Nanobody variants against a NusG-like N-terminal domain-containing protein

Target, a NusG-like N-terminal domain-containing protein: MCISKPDQWYVLYVKARHERKIENLLKENQIETFLPLVKTVREWSDRKKEIEMPLFPSYIFVKINLKKDTHKVLSVKSYCFFIRFGEEFAKVHEYEINSIKLLLNMNVPMKVENYAPLLKVGEYRRIDKGALKGLNCEIIKADNENKVVVRIDSIKQNIVATVPSSCISEVVA

Starting nanobody, numbered sequentially along the chain: QLQLVESGGGLVQAGGSMRLSCAASRNIWDLVMGWHRQAPGKQRELVAKIDPFETNYADSVKGRFTISRDNTKNTVYLQMNSLKVEDTAVYYCAAAHLGQEFSYWGQGTQVTVSS

The predicted pose of the binder on its target:
Amino acid sequence: MCISKPDQWYVLYVKARHERKIENLLKENQIETFLPLVKTVREWSDRKKEIEMPLFPSYIFVKINLKKDTHKVLSVKSYCFFIRFGEEFAKVHEYEINSIKLLLNMNVPMKVENYAPLLKVGEYRRIDKGALKGLNCEIIKADNENKVVVRIDSIKQNIVATVPSSCISEVVA
Amino acid sequence: QLQLVESGGGLVQAGGSMRLSCAASRNIWDLVMGWHRQAPGKQRELVAKIDPFETNYADSVKGRFTISRDNTKNTVYLQMNSLKVEDTAVYYCAAAHLGQEFSYWGQGTQVTVSS
């Protein structure tokens, strides 16, 4: 008896500024797709305008079964490519997807940084209580700011979010 | 598992032209391909790179060098025009998966520009 593998998250690399277009094409092909967006203010010559921009330019996450769905992704042709580690497609953990969604829903200041080697891995943990429950992160307290660092291994990047002290008071104590 | 073999290097006079080739052991359609160079006593520097979407060049070679590729031959090229003595170096072909640092390297080919 053969048990089919469950769907898994993968990451696609796309041309910059085409992320929304490719997301739409993937969804038209019935592919579960996640494009993290953040609101930002762009200045025009005589005004400011709030727009949504990709949190990770050139990256789109897809949840697929490789055997059944790879042809649907590749039908978007020269517009997207799977990210690889060696010859294998890079997998994205469900908890990484959930952490991104949690941070986005908090509407806190965030920035993306390159993944630095030899970080303080021992302080990286899943938060089991409070407003950050379910988040995998490192918590950094500095002066008047509290930050959480979420690592996304598949794209070698960190999210650094500044959170209210009320979010971490139950965890740090 | 990816092997890269450079060819086309040698001696050329200043002002001349030369084309380097890099043959890959697998299809390169989804890779970042690049040329780096290292002159004696200097650090290795990126010269040009090409991915499925765009090309990029070091300032020192813009307008003189052109990177291109032929996916049907799994080969990437570096056309070098208006060569200067300062272009003398060992030129390395390199490859990377998209979104990653160069991790596959050829053994290099010597380019010597004489005055």

All structures and binding changes here are computational predictions, not measurements.

1. Between the starting design and F53G+Q100L, the better predicted binder is the starting design, by far. Its Phe53, in CDR2, lies against target Tyr13, Val14, Lys15, Tyr79 and Phe81, while Gln100, in CDR3, rests on target Phe85 and hydrogen-bonds to the Arg84 backbone. The variant cannot be placed reliably, presumably because glycine removes the ring, leucine cannot make that bond, or both.

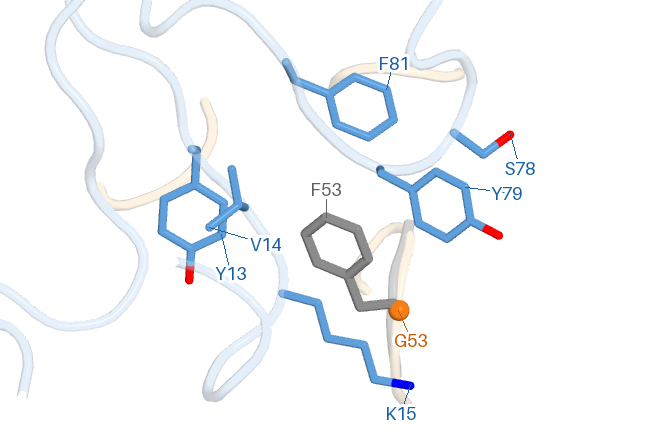
F53G laid onto the earlier pose near target Tyr13, Tyr79 and Phe81, with the old side chain gray, the new residue orange and target residues blue. Only one of the repeated predictions is pictured each time, with dashes for its possible hydrogen bonds; the text counts only contacts that most of the models share.

2. For F53G+L98P, predicted binding is far weaker than that of the start, and the binding mode is uncertain. Besides the Phe53 ring, the binder gives up CDR3's Leu98, which also leans on target Tyr13 and Phe81. That probably uncovers both aromatic side chains, and proline may also distort the loop.

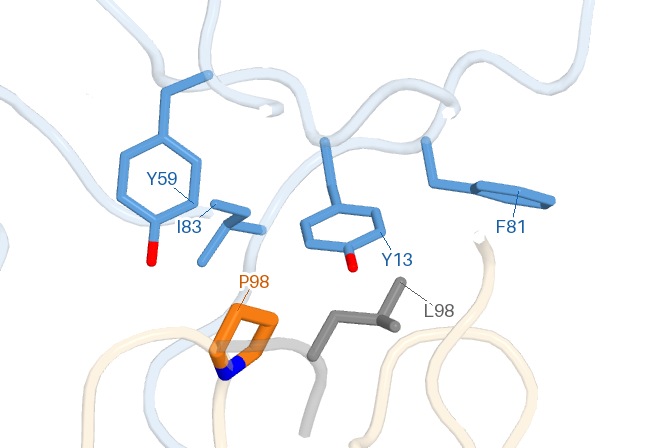
L98P with target Tyr13, Tyr59, Phe81 and Ile83.

3. With D30T+P52I, expected affinity falls sharply from the start, and no dependable complex emerges. Asp30, in CDR1, forms a salt bridge with target Arg84, and both it and CDR2's Pro52 contact target Phe81. Threonine has no charge to offer the arginine, and isoleucine may disturb a backbone shape that proline holds.

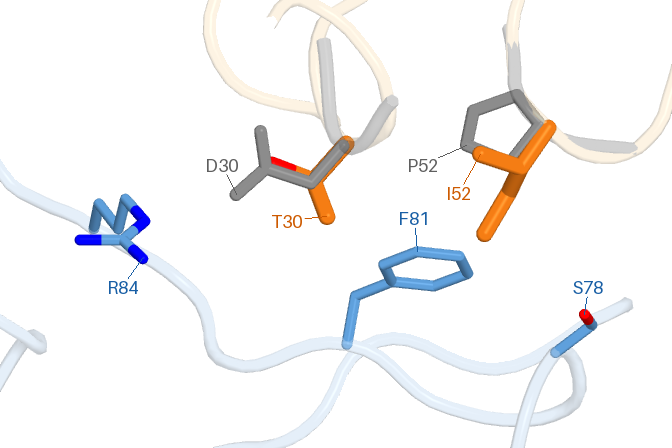
D30T+P52I laid onto the earlier pose, with target Ser78, Phe81 and Arg84.

4. After W29I+H97Q, the modelled interface is plausibly more stable than the starting one, and this becomes the best design so far. In CDR1, Ile29 only grazes target Phe81, where tryptophan sat against it. In CDR3, Gln97 keeps histidine's hydrogen bond to the target's Gly86 backbone but loses the packing against Arg84 and Gly86. These thinner contacts do not explain the gain.

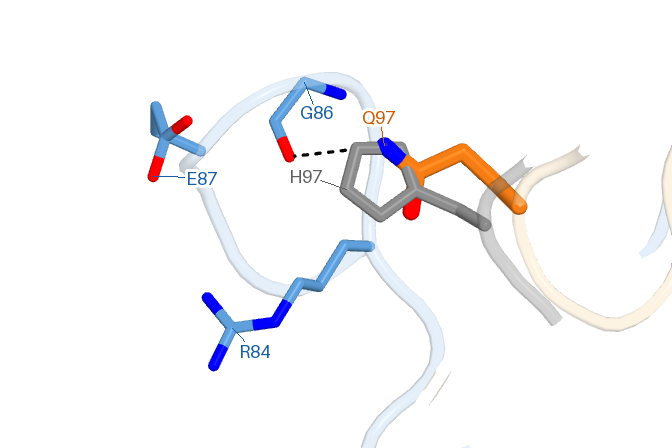
H97Q beside target Arg84, Gly86 and Glu87.

5. Comparing I29L+L98N+G99D with the best design so far, the prediction strongly prefers the latter. Binder Ile29 and Gly99 only brush target Phe81 and Tyr59, respectively, whereas Leu98 nestles against target Tyr13 and Phe81. Polar asparagine and charged aspartate probably suit these aromatic surroundings poorly, though the variant's placement is too uncertain to tell.

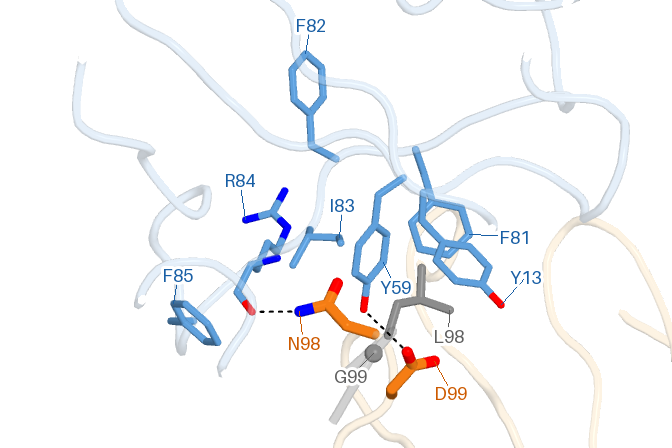
L98N+G99D with target Tyr13, Tyr59, Phe81 and Ile83.

6. The R26K+D30Y variant has much weaker computed binding than the best design so far. In CDR1, Arg26 pairs with target Glu87, but Lys26 finds no lasting partner despite its positive charge. Tyr30 still touches target Phe81 but gives up the salt bridge to Arg84, and the binder's Gln97 loses its bond to target Gly86. Losing both charge pairs is a likely cause.

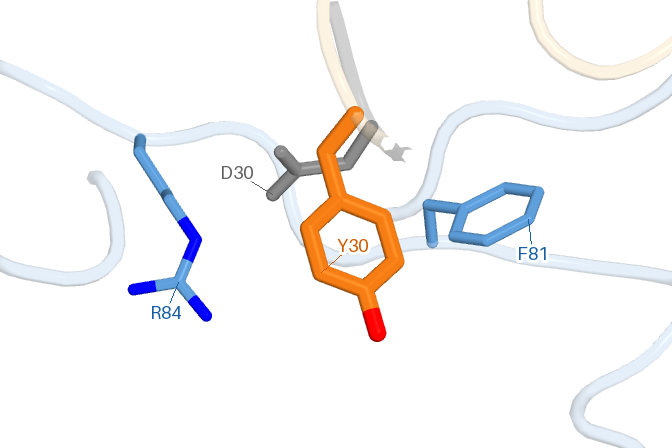
D30Y beside target Phe81 and Arg84.

7. D30W+G99L takes predicted affinity far below that of the best design so far, leaving no trustworthy structure to inspect. Tryptophan cannot reproduce the binder's Asp30 salt bridge to target Arg84, and leucine adds bulk where Gly99 skims target Tyr59. The missing charge would fit rounds 3 and 6, but either mutation could be responsible.

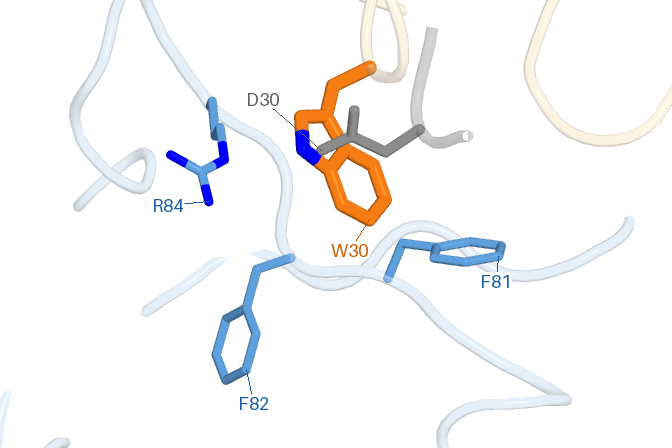
D30W with target Phe81, Phe82 and Arg84.

8. With Q97H+G99K, the interface is predicted to be more stable, and both mutations are carried forward. The restored His97 lies against target Arg84 and Gly86 again and keeps the backbone hydrogen bond. Lys99 reaches target Tyr13, Tyr59 and Ile83, so its long aliphatic stem probably covers surface that glycine leaves bare. Elsewhere, binder Ile29 settles onto target Phe81, and binder Asp51 gains packing and a hydrogen bond with target Tyr13.

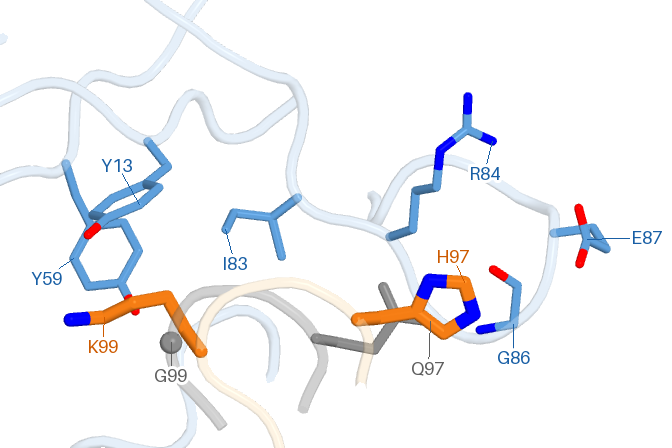
Q97H+G99K with target Tyr13, Tyr59, Ile83, Arg84 and Gly86.

9. Given F53S+L98I+K99V and the best design so far, the model favors the existing design by a wide margin and finds no convincing fit for the variant. Binder Phe53, Leu98 and Lys99 all converge on target Tyr13. Serine removes the ring, isoleucine branches nearer the backbone and valine has less reach, so the packing around that tyrosine probably comes apart.

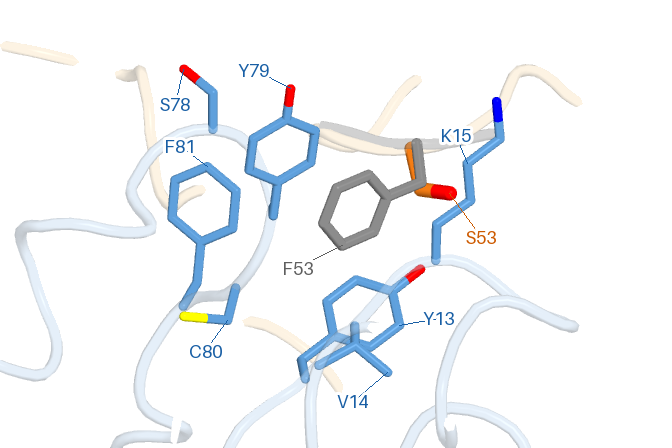
F53S laid onto the earlier pose, with target Tyr13, Val14, Lys15, Tyr79 and Phe81.

10. For I29E+E54D+H97Y, predicted binding is on par with the best design so far, which stays in place. Tyr97 covers target Arg84 and Gly86 as histidine does, but hydrogen-bonds to Glu87 instead of the Gly86 backbone. Glu29 still meets target Phe81. In CDR2, Asp54 loses glutamate's faint touch on target Tyr13, and binder Asp51 no longer packs against that ring. The changes may each be neutral, or may cancel.

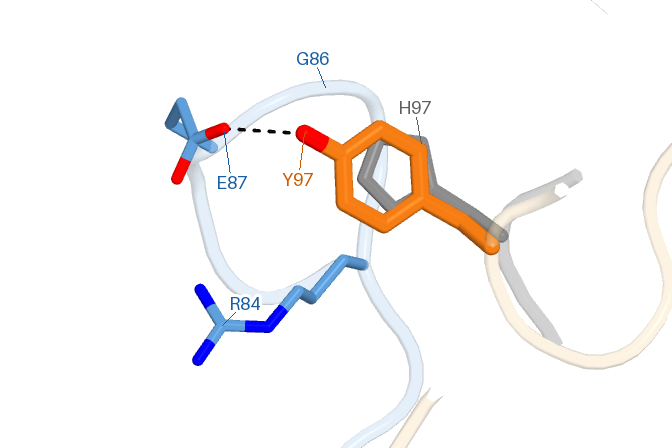
H97Y beside target Arg84, Gly86 and Glu87.

11. With V32T+N56E+H97Y, expected affinity rises, making this the best design so far. Tyr97 again keeps histidine's packing and moves the hydrogen bond to target Glu87, while binder Gln100 gains a bond to target Lys156. Binder positions 32, in CDR1, and 56, in CDR2, make no persistent target contact before or after. They may act indirectly, and since H97Y also appears in round 10, tyrosine alone cannot take the credit.

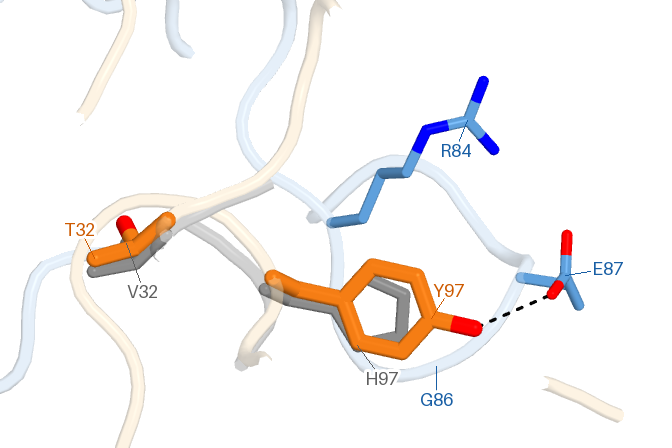
V32T+H97Y with target Arg84, Gly86 and Glu87.

12. After I29M+K99Y, the modelled interface looks far less stable than that of the best design so far. Met29 engages target Phe81 more fully than Ile29 now does, while Tyr99 keeps target Tyr13 and Tyr59 but misses Ile83. Binder Leu98 shifts from target Phe81 to Ile83, and binder Gln100 releases target Lys156. The ring may crowd CDR3 out of position, although the loop's Tyr97 gains a bond to the target's Gly86 backbone.

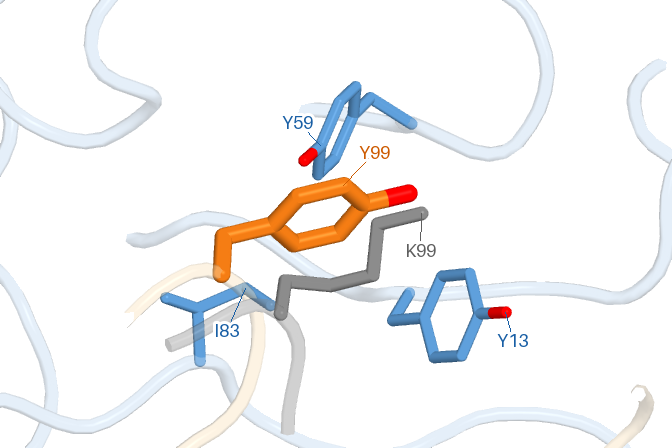
K99Y with target Tyr13, Tyr59 and Ile83.

13. Of E54G+K99G and the best design so far, the latter is much the better predicted binder. Gly54 loses only a glancing contact with target Tyr13, but Gly99 trades lysine's packing on target Tyr13, Tyr59 and Ile83 for a light touch on Tyr59. The binder also loses Asp51's packing on Tyr13 and Gln100's bond to target Lys156. Removing lysine is the likelier cause, though glycines may also loosen both loops.

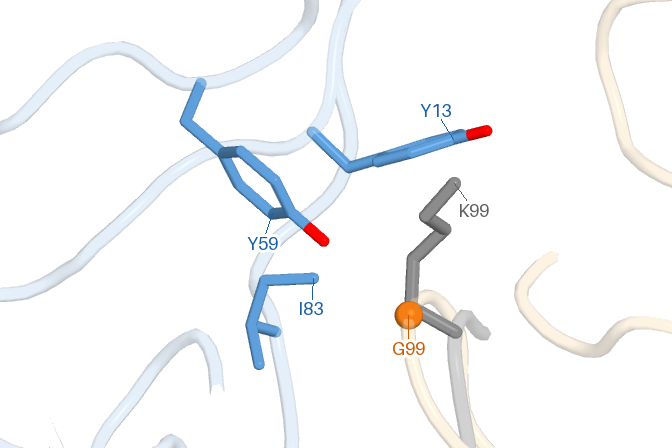
K99G with target Tyr13, Tyr59 and Ile83.

14. Computed binding of Y97E+K99G is far weaker than that of the best design so far. Glu97 scarcely reaches target Arg84 and Gly86 and loses tyrosine's bond to Glu87, whose negative charge may repel it. Gly99 again only grazes target Tyr59, so CDR3 probably suffers from lost packing at both positions.

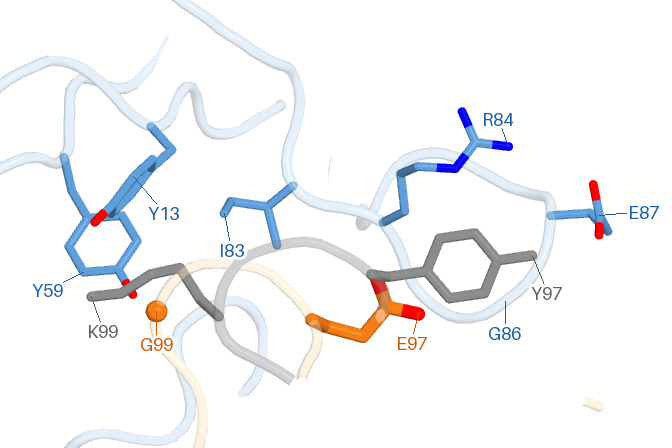
Y97E+K99G with target Tyr59, Ile83, Arg84, Gly86 and Glu87.

15. With D30Y+D51L, predicted affinity drops steeply relative to the best design so far. Tyr30 stays on target Phe81 without the Arg84 salt bridge, and Leu51 hardly meets target Tyr13, which aspartate both contacts and hydrogen-bonds. Binder Pro52 picks up packing and Glu54 a hydrogen bond with that tyrosine, but these apparently cannot replace the aspartates' interactions.

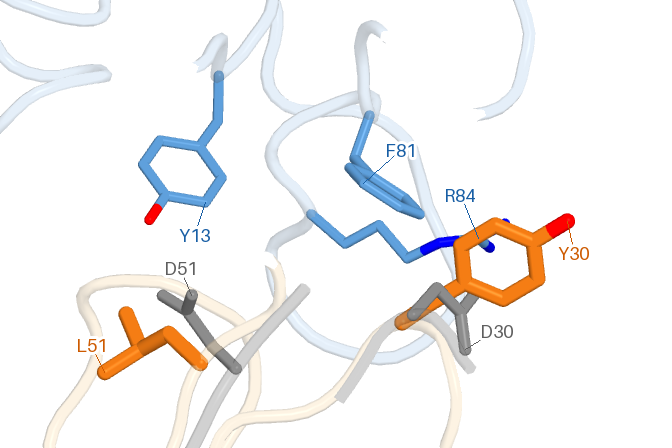
D30Y+D51L with target Tyr13, Phe81 and Arg84.

16. L98W+Q100Y gives an interface expected to be much less stable than that of the best design so far. Trp98 leaves leucine's place on target Tyr13 and Phe81 for Ile83, Ile155 and Lys156. Tyr100 keeps none of glutamine's contacts with target Arg84, Phe85 and Lys156, and binder Lys99 comes off target Tyr59 and Ile83. The large rings seem to displace CDR3, despite a new salt bridge from binder Glu101 to target Lys156.

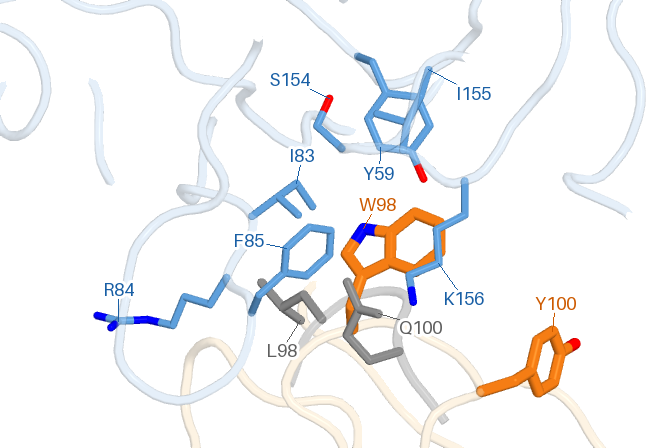
L98W+Q100Y with target Ile83, Arg84, Phe85, Ile155 and Lys156.

17. Between D51K+P52T+E54R and the best design so far, the prediction heavily favors the latter, and the variant has no reliable placement. Long, positive side chains replace the binder's Asp51, which bonds to target Tyr13, and Glu54, which brushes it. Threonine replaces the proline resting on target Phe81. Charge reversal, added bulk or a reshaped CDR2 could each be to blame.

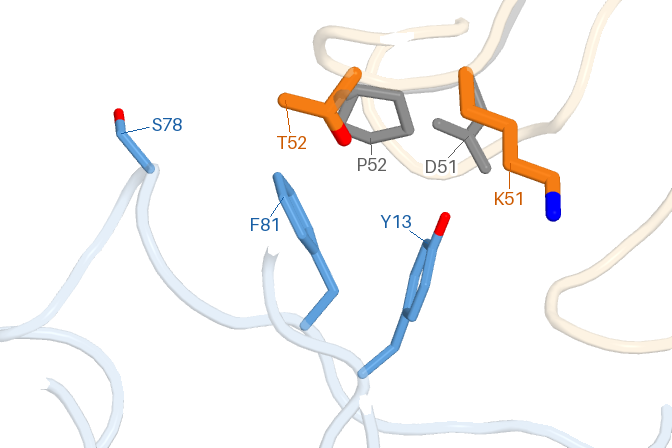
D51K+P52T laid onto the earlier pose, with target Tyr13, Ser78 and Phe81.

The best design overall comes from round 11. It carries W29I+V32T+N56E+H97Y+G99K relative to the start and is predicted to bind far better, with a confidently modelled interface.

Final sequence: QLQLVESGGGLVQAGGSMRLSCAASRNIIDLTMGWHRQAPGKQRELVAKIDPFETEYADSVKGRFTISRDNTKNTVYLQMNSLKVEDTAVYYCAAAYLKQEFSYWGQGTQVTVSS

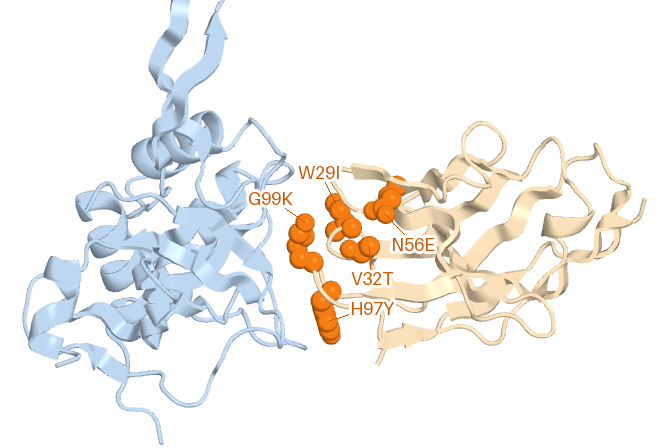
The whole final complex, with the target pale blue, the binder pale orange and side chains that differ from the start as orange spheres.

The predictions favor a binder that covers the target's aromatic patch at Tyr13 and Phe81, using a phenyl ring at position 53, proline at 52 and leucine at 98. A long, flexible lysine at 99 extends that cover to target Tyr59 and Ile83. Around this core they favor matched polar partners: binder Asp30 for target Arg84, Arg26 for target Glu87, Asp51 for target Tyr13, and Gln100 for the target's Arg84 backbone and Lys156. Binder position 97 suits a side chain that hydrogen-bonds to target Gly86 or Glu87, as tyrosine, histidine and glutamine do, while position 29 appears fairly tolerant.

Variants fare poorly in the model when they remove the ring at 53, replace the aspartates at 30 or 51, shorten Lys99, or put large aromatics at 98 to 100. Because every round combines mutations, these preferences for individual positions remain inferences.